The target is a bacterial Hpt domain-containing protein.

Target sequence: MSDLSQKSLNLVDMSVLQSLKAYARSPAFMPQLVGIFEEHGRSSLIELRMALSDQDIESVRRVAHRFKGSCLNMGAQALASELKQLETVAPDTKWPADKVETTYHELSQLFDTTCSYLKSLN

Starting nanobody, numbered sequentially along the chain: EVQLQASGGGLVQPGGSLRLSCAASGISVRRSAMSWYRQAPGKQREVVATIVRKKYFAYQDSVEGRFTISRDMAKNTVYLQMNSLKPEDTAVYFCNARVTRGTPVDYWGQGTQVTVSS

Co-folded model of the target and the binder:
């Protein structure tokens, strides 16, 4: 079904990363960008968990949209894809406690793995 | 206790293939982010391939199209299929499991030597 050569299933979009590296004027540039991404992402995940727990769909969509933007700018396409799904949930969506934890865990896992992978490239 | 047992290394000619296995105990490969790393003499350990759930992958540019990471949930095992091997792939290969429960924790297996030589 899905094209096995399709790199959109990759954790990262290497063309975005290569474009960012092309703008680098020092070896510190990419580690600094990854650091900023990591700080923003940790904050976003905490915010998402709270919004999910509060059943605050407007906040869930807003934070997911903002965090997705950061992911796309950094080439974190797998995480961006998951955040897009969260951003576009149906208006009457509810998150029981176990669903809150599952959603938070899966996003955190992707985020952590993505950050670890990005750091290992530098 | 978490244990990762990597195996399947060996000596192979350029263009050959090898399949590395990483049997895990004490953690679930299904619930963990699983990676293969490699370290050539005098170099830093570098990521080769990563799999998160069945859906997301990452490969180092130099191995993309040649290497495939996969999992067998029933055997709690991760594989690295290495095709079209080059001398540059010569390294000790390590299996890694990254478990996220609040703070992420890395578990490392023993390495398995892969040597690609004429």
């Amino acid at each position: 079904m899905s094209d096995l050569s399709q790199k959109s299933l990759n954790l990262v979009d290497m063309s975005v990363l290569q474009s960012l590296k092309a703008y680098a004027r020092s070896p510190a540039f990419m580690p600094q960008l990854v650091g900023i991404f990591e700080e923003h992402g940790r904050s976003s995940l905490i915010e998402l968990r709270m919004a999910l727990s509060d059943q605050d769909i407007e906040s869930v969509r807003r934070v997911a949209h903002r965090f997705k933007g950061s992911c796309l700018n950094m080439g974190a396409q797998a995480l961006a894809s998951e955040l897009k799904q969260l951003e576009t949930v149906a208006p009457d969506t509810k998150w029981p406690a176990d669903k809150v934890e599952t959603t938070y865990h899966e996003l955190s896992q992707l985020f952590d793995t993505t950050c670890s992978y990005l750091k290992s490239l530098n | 206790e978490v244990q990762l047992q990597a195996s399947g290394g060996g000596l192979v000619q350029p263009g050959g293939s090898l399949r590395l296995s990483c049997a895990a105990s004490g953690i679930s490969v299904r619930r963990s982010a699983m990676s293969w790393y490699r370290q050539a003499p005098g170099k830093q350990r570098e990521v080769v391939a990563t799999i998160v759930r069945k859906k997301y992958f990452a490969y180092q540019d130099s191995v993309e199209g040649r290497f495939t990471i996969s999992r067998d949930m029933a055997k709690n095992t991760v594989y690295l299929q290495m095709n079209s091997l080059k001398p540059e792939d010569t390294a000790v290969y390590f299996c890694n499991a990254r478990v996220t429960r609040g703070t992420p924790v890395d578990y490392w297996g023993q390495g398995t030597q892969v040597t690609v030589s004429s």

Every structure and every effect on binding described here is predicted by computation, not measured.

## Variant 1: CDR2

The binder's CDR2 takes three swaps: valine 52 to proline, tyrosine 56 to arginine and phenylalanine 57 to leucine. The calculation strongly disfavors them against the reference, the best design so far, which for now is the starting nanobody.

In the reference, Val52 rests on target Gln109, Leu110 and Thr113. Tyr56 lies against target Ala78, Glu82 and Leu110 and hydrogen-bonds to that glutamate, while Phe57 pairs its backbone with those of target Leu9 and Leu11. The variant has no reliable pose, so its contacts are unknown. Proline may distort the loop, but no swap is tested alone.

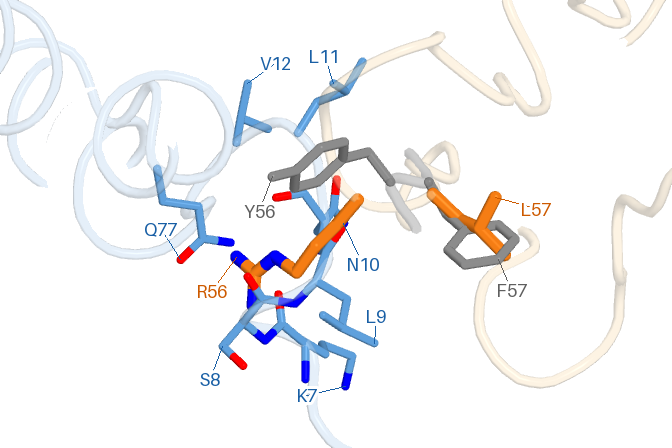
Tyrosine 56 to arginine and phenylalanine 57 to leucine, overlaid on the reference pose, with old side chains gray, new ones orange and target residues, including Leu9 and Leu11, blue. Here and below, any dashes link polar atoms that lie close in one sampled model; the discussion ignores those that don't recur across predictions.

## Variant 2: CDR2

Threonine 50 to phenylalanine and tyrosine 56 to histidine give a large predicted loss. Thr50 only grazes target Leu11, Thr113 and Tyr117, yet a phenyl ring may need more room than that gap offers. Histidine may also fall short of target Glu82. With no dependable pose, both explanations are guesses.

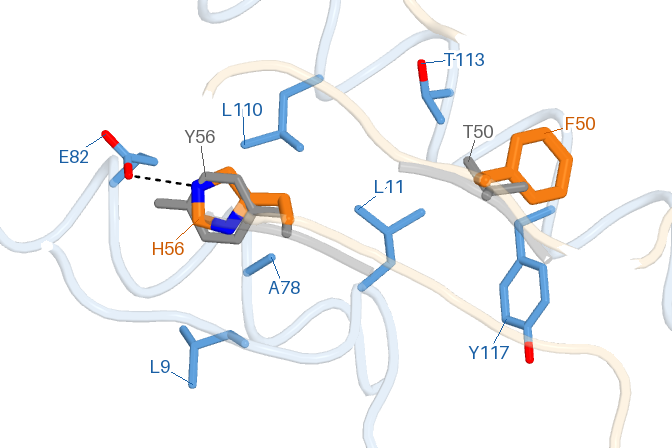
Tyrosine 56 to histidine and threonine 50 to phenylalanine, with target Leu11, Glu82 and Tyr117.

## Variant 3: CDR2 and CDR3

For phenylalanine 57 to asparagine with threonine 100 to isoleucine, the predicted effect is strongly negative. Phe57 bonds through its backbone, which asparagine could do in principle, though it is less inclined to an extended conformation. In CDR3, Thr100 sits on target Ser108 and Gln109, a polar patch that may suit isoleucine poorly. The modelled complex is too uncertain to check either idea.

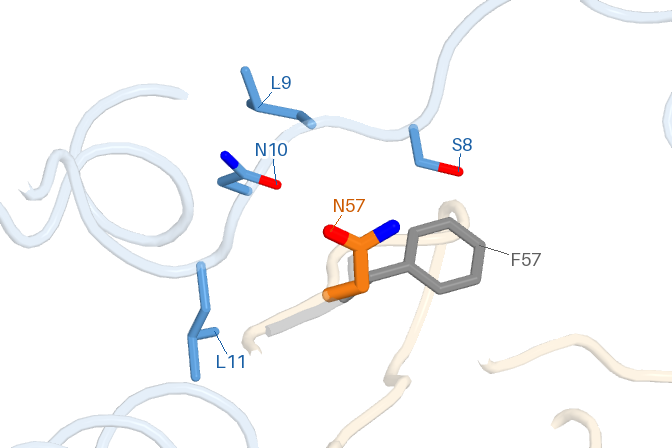
Phenylalanine 57 to asparagine, beside target Ser8 through Leu11.

## Variant 4: CDR1 and CDR3

Alanine 33 to tyrosine with arginine 98 to lysine is predicted to be highly deleterious. Ala33 in CDR1 lies against target Thr113, where a large ring may not fit. Arg98 in CDR3 forms a salt bridge with target Asp112 and a hydrogen bond to Ser116; lysine keeps the charge but has less reach. No trustworthy pose emerges.

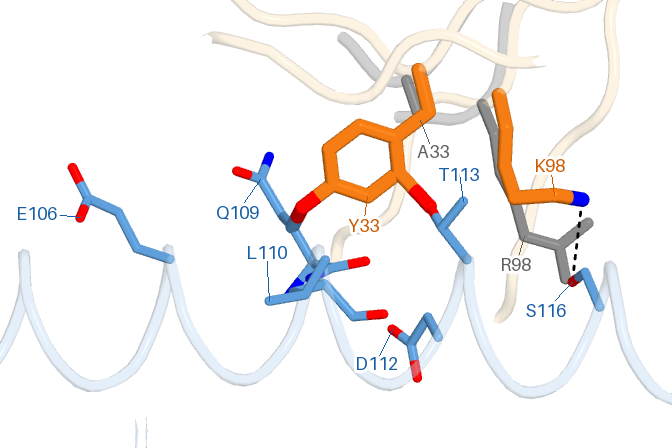
Alanine 33 to tyrosine and arginine 98 to lysine, with target Asp112, Thr113 and Ser116.

## Variant 5: CDR1 and CDR2

Serine 32 to leucine, alanine 33 to glutamate and arginine 53 to tryptophan are heavily disfavored by the calculation. Ser32 hardly meets the target, but Arg53 in CDR2 forms salt bridges with target Glu82 and Glu106, which tryptophan cannot replace. Glutamate also brings bulk and charge to the Ala33 site. Either could explain why the variant cannot be placed reliably.

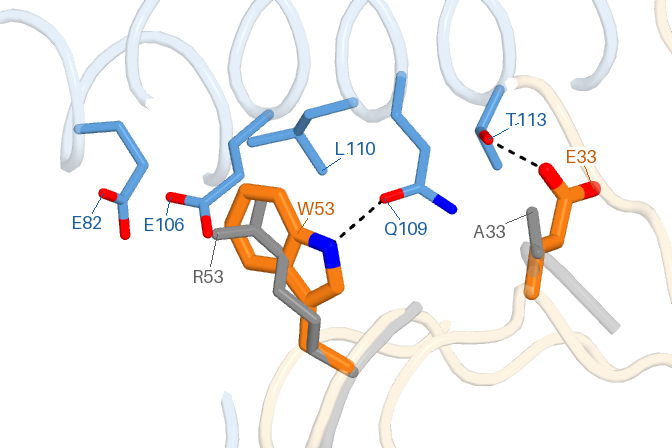
Arginine 53 to tryptophan and alanine 33 to glutamate, with target Glu82, Glu106 and Thr113.

## Variant 6: CDR2

Threonine 50 to serine, tyrosine 56 to histidine and alanine 58 to glycine bring a large predicted loss. Each shrinks a side chain, and glycine removes the methyl group that Ala58 sets against target Leu11 and Tyr117. Thinner packing is a plausible cause, although the new pose is unresolved.

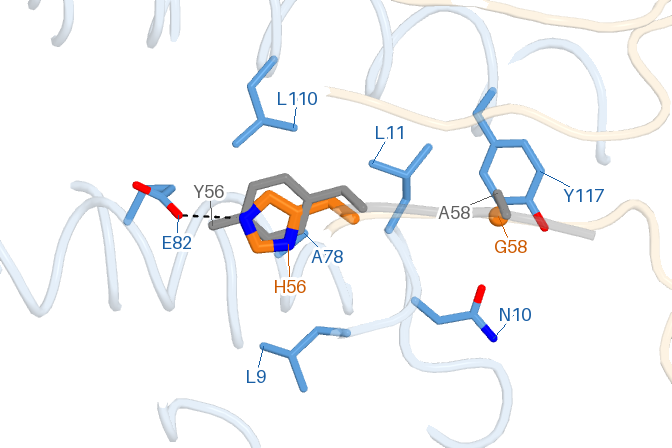
Tyrosine 56 to histidine and alanine 58 to glycine, with target Leu11, Glu82 and Tyr117.

## Variant 7: CDR2

This variant combines arginine 53 to lysine, lysine 55 to isoleucine and tyrosine 56 to tryptophan. Its predicted effect is sharply negative. Lysine may not span target Glu82 and Glu106 as Arg53 does. Lys55 only brushes the target, but replacing it removes a positive charge near Glu82. Without a credible pose, neither effect can be separated from that of the larger ring at 56.

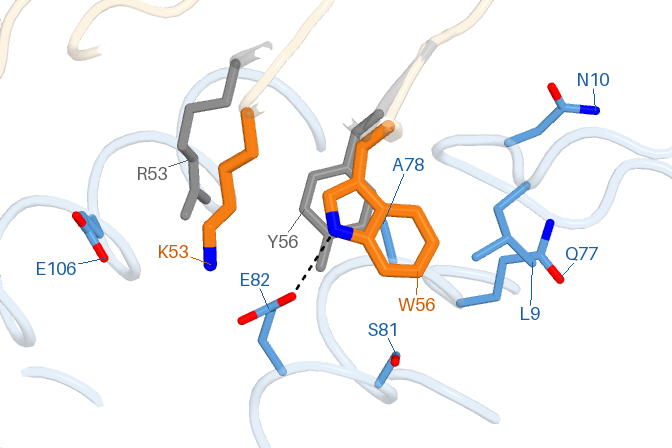
Tyrosine 56 to tryptophan and arginine 53 to lysine, with target Ala78, Glu82 and Glu106.

## Variant 8: CDR2

Arginine 53 to tyrosine, lysine 55 to valine and tyrosine 59 to lysine are predicted to be very deleterious. Tyr59 bonds to target Tyr117 through its backbone, so that contact need not depend on its ring. Losing the positive charges near the target's glutamates seems a likelier cause, but the binder's placement is uncertain.

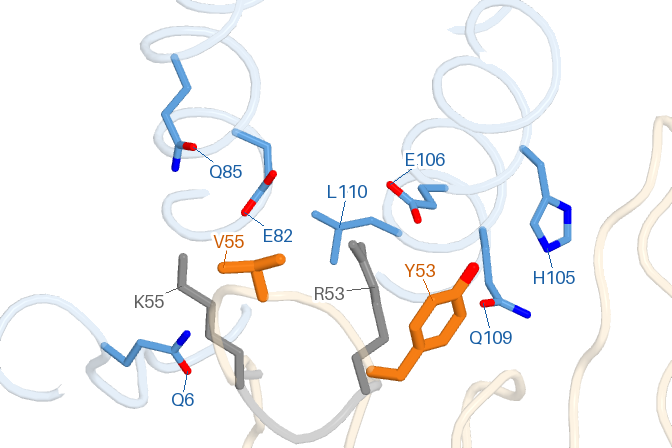
Arginine 53 to tyrosine and lysine 55 to valine, with target Glu82, Gln85 and Glu106.

## Variant 9: CDR2 and CDR3

Next come arginine 53 to leucine, tyrosine 56 to glutamine and arginine 98 to asparagine, which the calculation strongly disfavors. They remove the salt bridges from these arginines to target Glu82, Glu106 and Asp112, along with the ring covering target Ala78 and Leu110. No convincing pose remains, and the starting nanobody is still the reference.

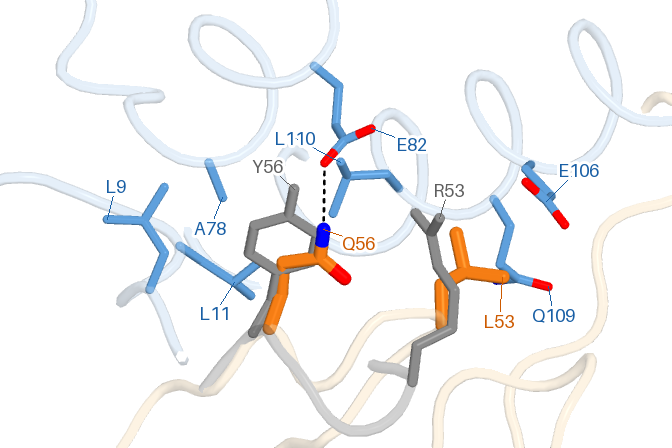
Tyrosine 56 to glutamine and arginine 53 to leucine, with target Ala78, Glu82, Glu106 and Leu110.

## Variant 10: CDR2 and CDR3

Alanine 58 to methionine and threonine 100 to serine yield a predicted gain, and both enter the reference.

Met58 keeps alanine's contacts with target Leu11 and Tyr117 and also reaches Val12, suggesting that a long, flexible, nonpolar side chain fills this hydrophobic patch better. Ser100 stays against target Ser108 and adds hydrogen bonds to target Asp112 and, through its own backbone, His105. Meanwhile, binder Arg98 loses its salt bridge to Asp112, so that pairing appears dispensable. Either swap, or both, could account for the gain.

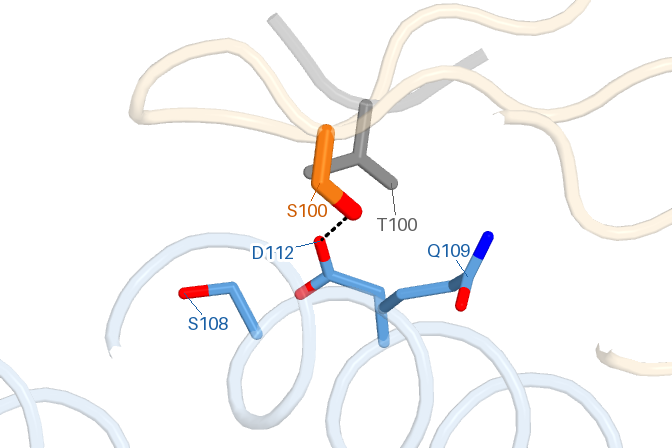
Threonine 100 to serine, with target Ser108, Gln109 and Asp112.

## Variant 11: CDR1 and CDR3

Valine 29 to serine, arginine 31 to tyrosine and arginine 98 to glutamate are predicted to be beneficial, making this the new reference.

Position 29 has no lasting target contact before or after. Tyr31 retains the backbone hydrogen bond to target Gln109 and adds packing against His105. Glu98 still bonds to target Ser116 and now also to the side chain and backbone of Thr113. A carboxylate readily accepts hydrogen bonds from hydroxyls, which may explain why the charge reversal is tolerated near target Asp112. Elsewhere, binder Met58 reaches target Met14, while binder Arg53 gives up its bonds to Glu106 and its contact with Leu110.

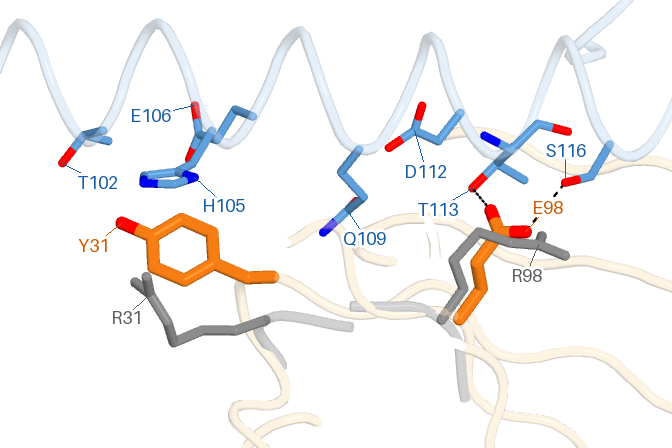
Arginine 98 to glutamate and arginine 31 to tyrosine, with target His105, Gln109, Thr113 and Ser116.

## Variant 12: all three CDRs

With alanine 33 to leucine, threonine 50 to glycine and glycine 102 to asparagine, the predicted loss is large. In the reference, Ala33 meets target Thr113, Thr50 rests on target Leu11, and the Gly102 backbone bonds to target Arg42. The variant has no dependable pose. Every larger residue tried at 33 has accompanied a predicted loss, hinting at tight space, though always alongside other swaps.

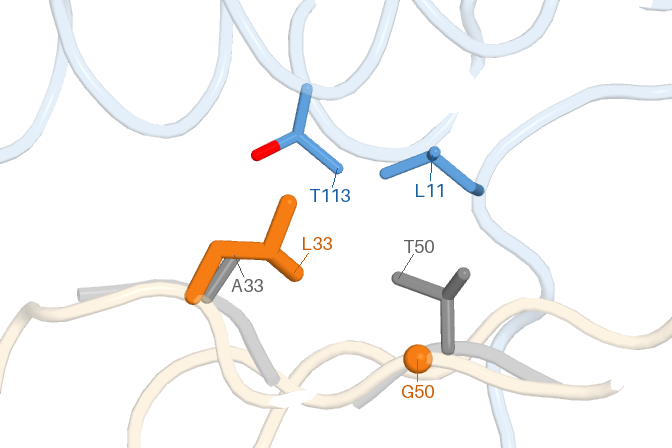
Alanine 33 to leucine and threonine 50 to glycine, with target Leu11 and Thr113.

## Variant 13: CDR1 and CDR2

Arginine 30 to asparagine, lysine 55 to tyrosine and tyrosine 59 to alanine have a strongly negative predicted effect.

Asn30 loses arginine's salt bridge to target Glu106, and position 59 remains marginal. Tyr55 gains contacts with target Leu9, Ala78, Glu82 and Leu110, including a hydrogen bond to the glutamate. However, the pose shifts: binder Tyr56 loses its Ala78 contact and Glu82 bond, and binder Val52 leaves Thr113. The new tyrosine seems to compete with its neighbor for one site, so added contacts need not mean a net gain.

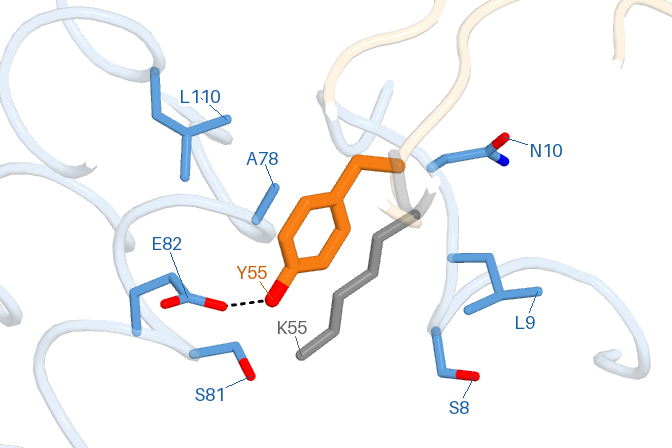
Lysine 55 to tyrosine, with target Leu9, Ala78, Glu82 and Leu110.

## Variant 14: CDR1 and CDR3

Tyrosine 31 to aspartate, glutamate 98 to serine and serine 100 to leucine are heavily disfavored by the calculation. Asp31 scarcely reaches target His105 and Gln109, and the short Ser98 loses the bonds to target Thr113 and Ser116. Leu100 touches target His105 and Ser108 but has no hydroxyl to offer Asp112. The new packing apparently cannot repay the lost hydrogen bonds.

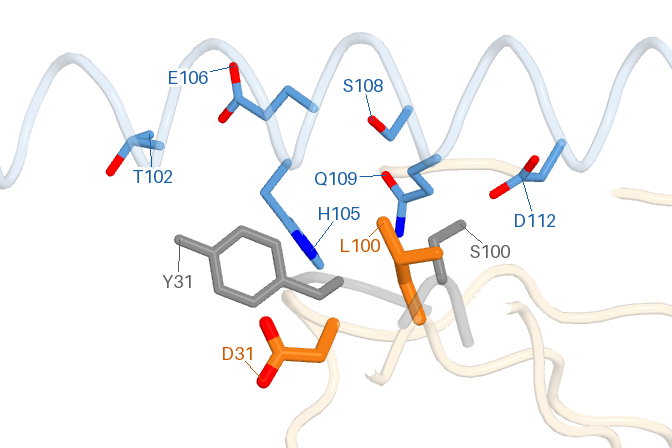
Serine 100 to leucine and tyrosine 31 to aspartate, with target His105, Ser108, Gln109 and Asp112.

## Variant 15: CDR1 and CDR3

Tyrosine 31 to glutamine with serine 100 to glycine is predicted to be highly deleterious. Gln31 keeps the backbone bond to target Gln109 but loses the packing on His105, and Gly100 drops the bond to target Asp112. Since binder Glu98 is unchanged here, the ring at 31, the hydroxyl at 100, or both appear to matter in their own right.

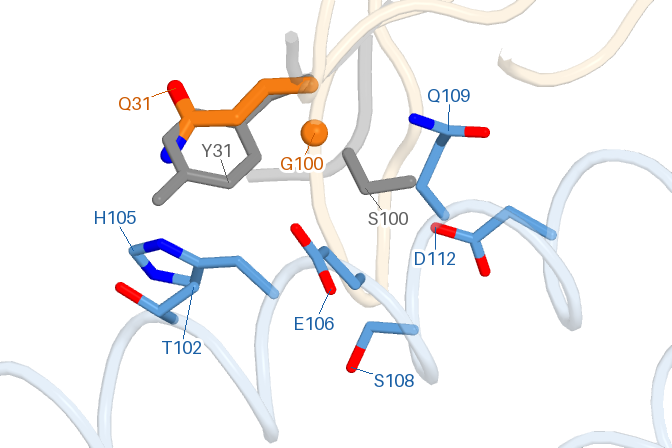
Serine 100 to glycine and tyrosine 31 to glutamine, with target His105, Gln109 and Asp112.

## Variant 16: CDR2 and CDR3

For tyrosine 56 to tryptophan, proline 104 to serine and aspartate 106 to histidine, the predicted effect is positive. All three join the reference.

Trp56 preserves tyrosine's packing on target Leu9, Ala78, Glu82 and Leu110, extends it to Ser81, and still donates a hydrogen bond to Glu82. Ser104 rests on target Asp112 as proline did. His106 bonds to target Ser116, whereas aspartate had no stable contact. Binder Tyr31 also gains a bond to target Thr102 and packing on Glu106. The credit cannot be divided, but the result suggests that tryptophan alone does not explain the loss in variant 7.

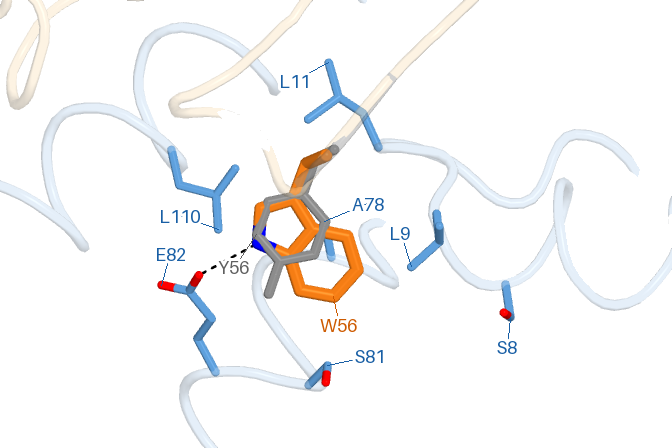
Tyrosine 56 to tryptophan, with target Leu9, Ala78, Ser81, Glu82 and Leu110.

## Variant 17: CDR1 and CDR2

Tyrosine 31 to isoleucine, serine 32 to aspartate and arginine 53 to proline produce a large predicted loss. Isoleucine cannot supply the Tyr31 hydrogen bond to target Thr102, nor proline the Arg53 salt bridge to target Glu82. Aspartate adds negative charge near an already acidic surface. These are inferences from the reference, because the variant's pose is unreliable.

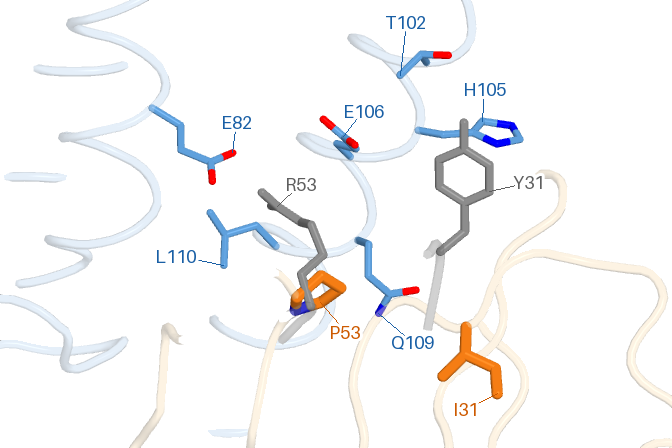
Tyrosine 31 to isoleucine and arginine 53 to proline, overlaid on the reference pose, with target Glu82, Thr102, His105 and Glu106.

## Variant 18: CDR2 and CDR3

Arginine 53 to lysine, tryptophan 56 to methionine and glycine 102 to glutamate are strongly disfavored by the calculation. Lys53 pairs with target Glu106 instead of Glu82. Met56 still touches target Glu82 and Leu110 but loses Leu9, Ala78, Ser81 and the hydrogen bond. Binder Glu102 finds no steady partner, and Tyr31 loses its bond to target Thr102. Leaving Glu82 without these polar partners may be a large part of the cost.

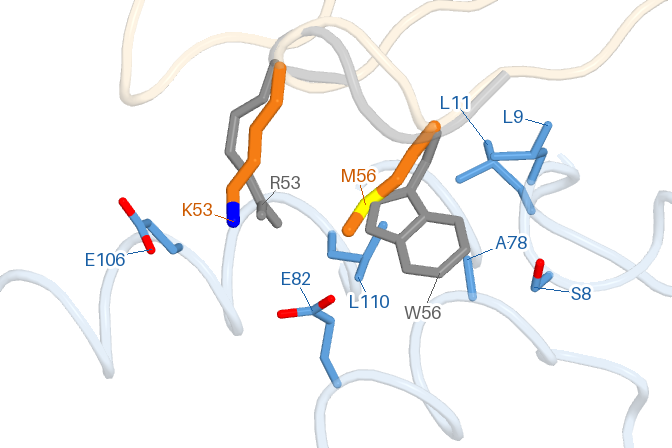
Tryptophan 56 to methionine and arginine 53 to lysine, with target Leu9, Glu82, Glu106 and Leu110.

## What the predictions favor

Variant 16 is the best design overall. It also carries the swaps of variants 10 and 11, and the calculation strongly favors it over the start, with a confidently modelled interface.

Final sequence: EVQLQASGGGLVQPGGSLRLSCAASGISSRYSAMSWYRQAPGKQREVVATIVRKKWFMYQDSVEGRFTISRDMAKNTVYLQMNSLKPEDTAVYFCNAEVSRGTSVHYWGQGTQVTVSS

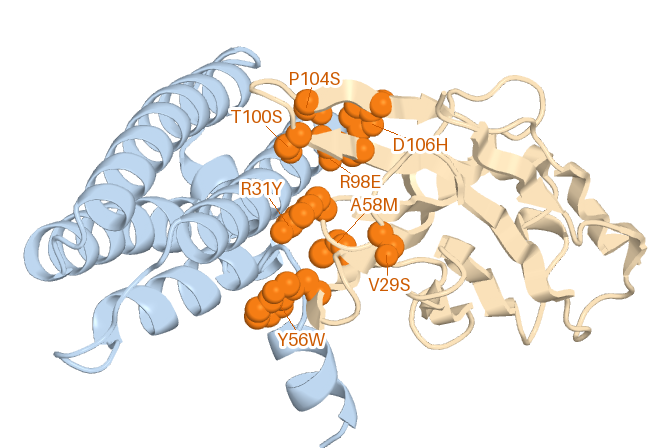
The final complex, with the target pale blue, the binder pale orange and side chains that differ from the start as orange spheres.

In CDR2, the predictions favor arginine at 53 and a large aromatic hydrogen-bond donor at 56, both engaging target Glu82. They also favor keeping the backbone of 57 paired with target Leu9 and Leu11, and a long nonpolar residue at 58 against target Leu11, Val12, Met14 and Tyr117.

Along the target helix from Thr102 to Ser116, the preferred partners are more polar. Binder Tyr31 covers His105 and bonds to Thr102, Glu98 engages target Thr113 and Ser116, Ser100 bonds to target Asp112, and His106 also reaches Ser116.

The predictions argue against bulk at 33, proline at 52 or 53, a competing ring at 55, smaller residues at 56, and stripping the ring from 31 or the hydroxyl from 100. Because every variant combines swaps, these preferences are firmer as a pattern than at any single position.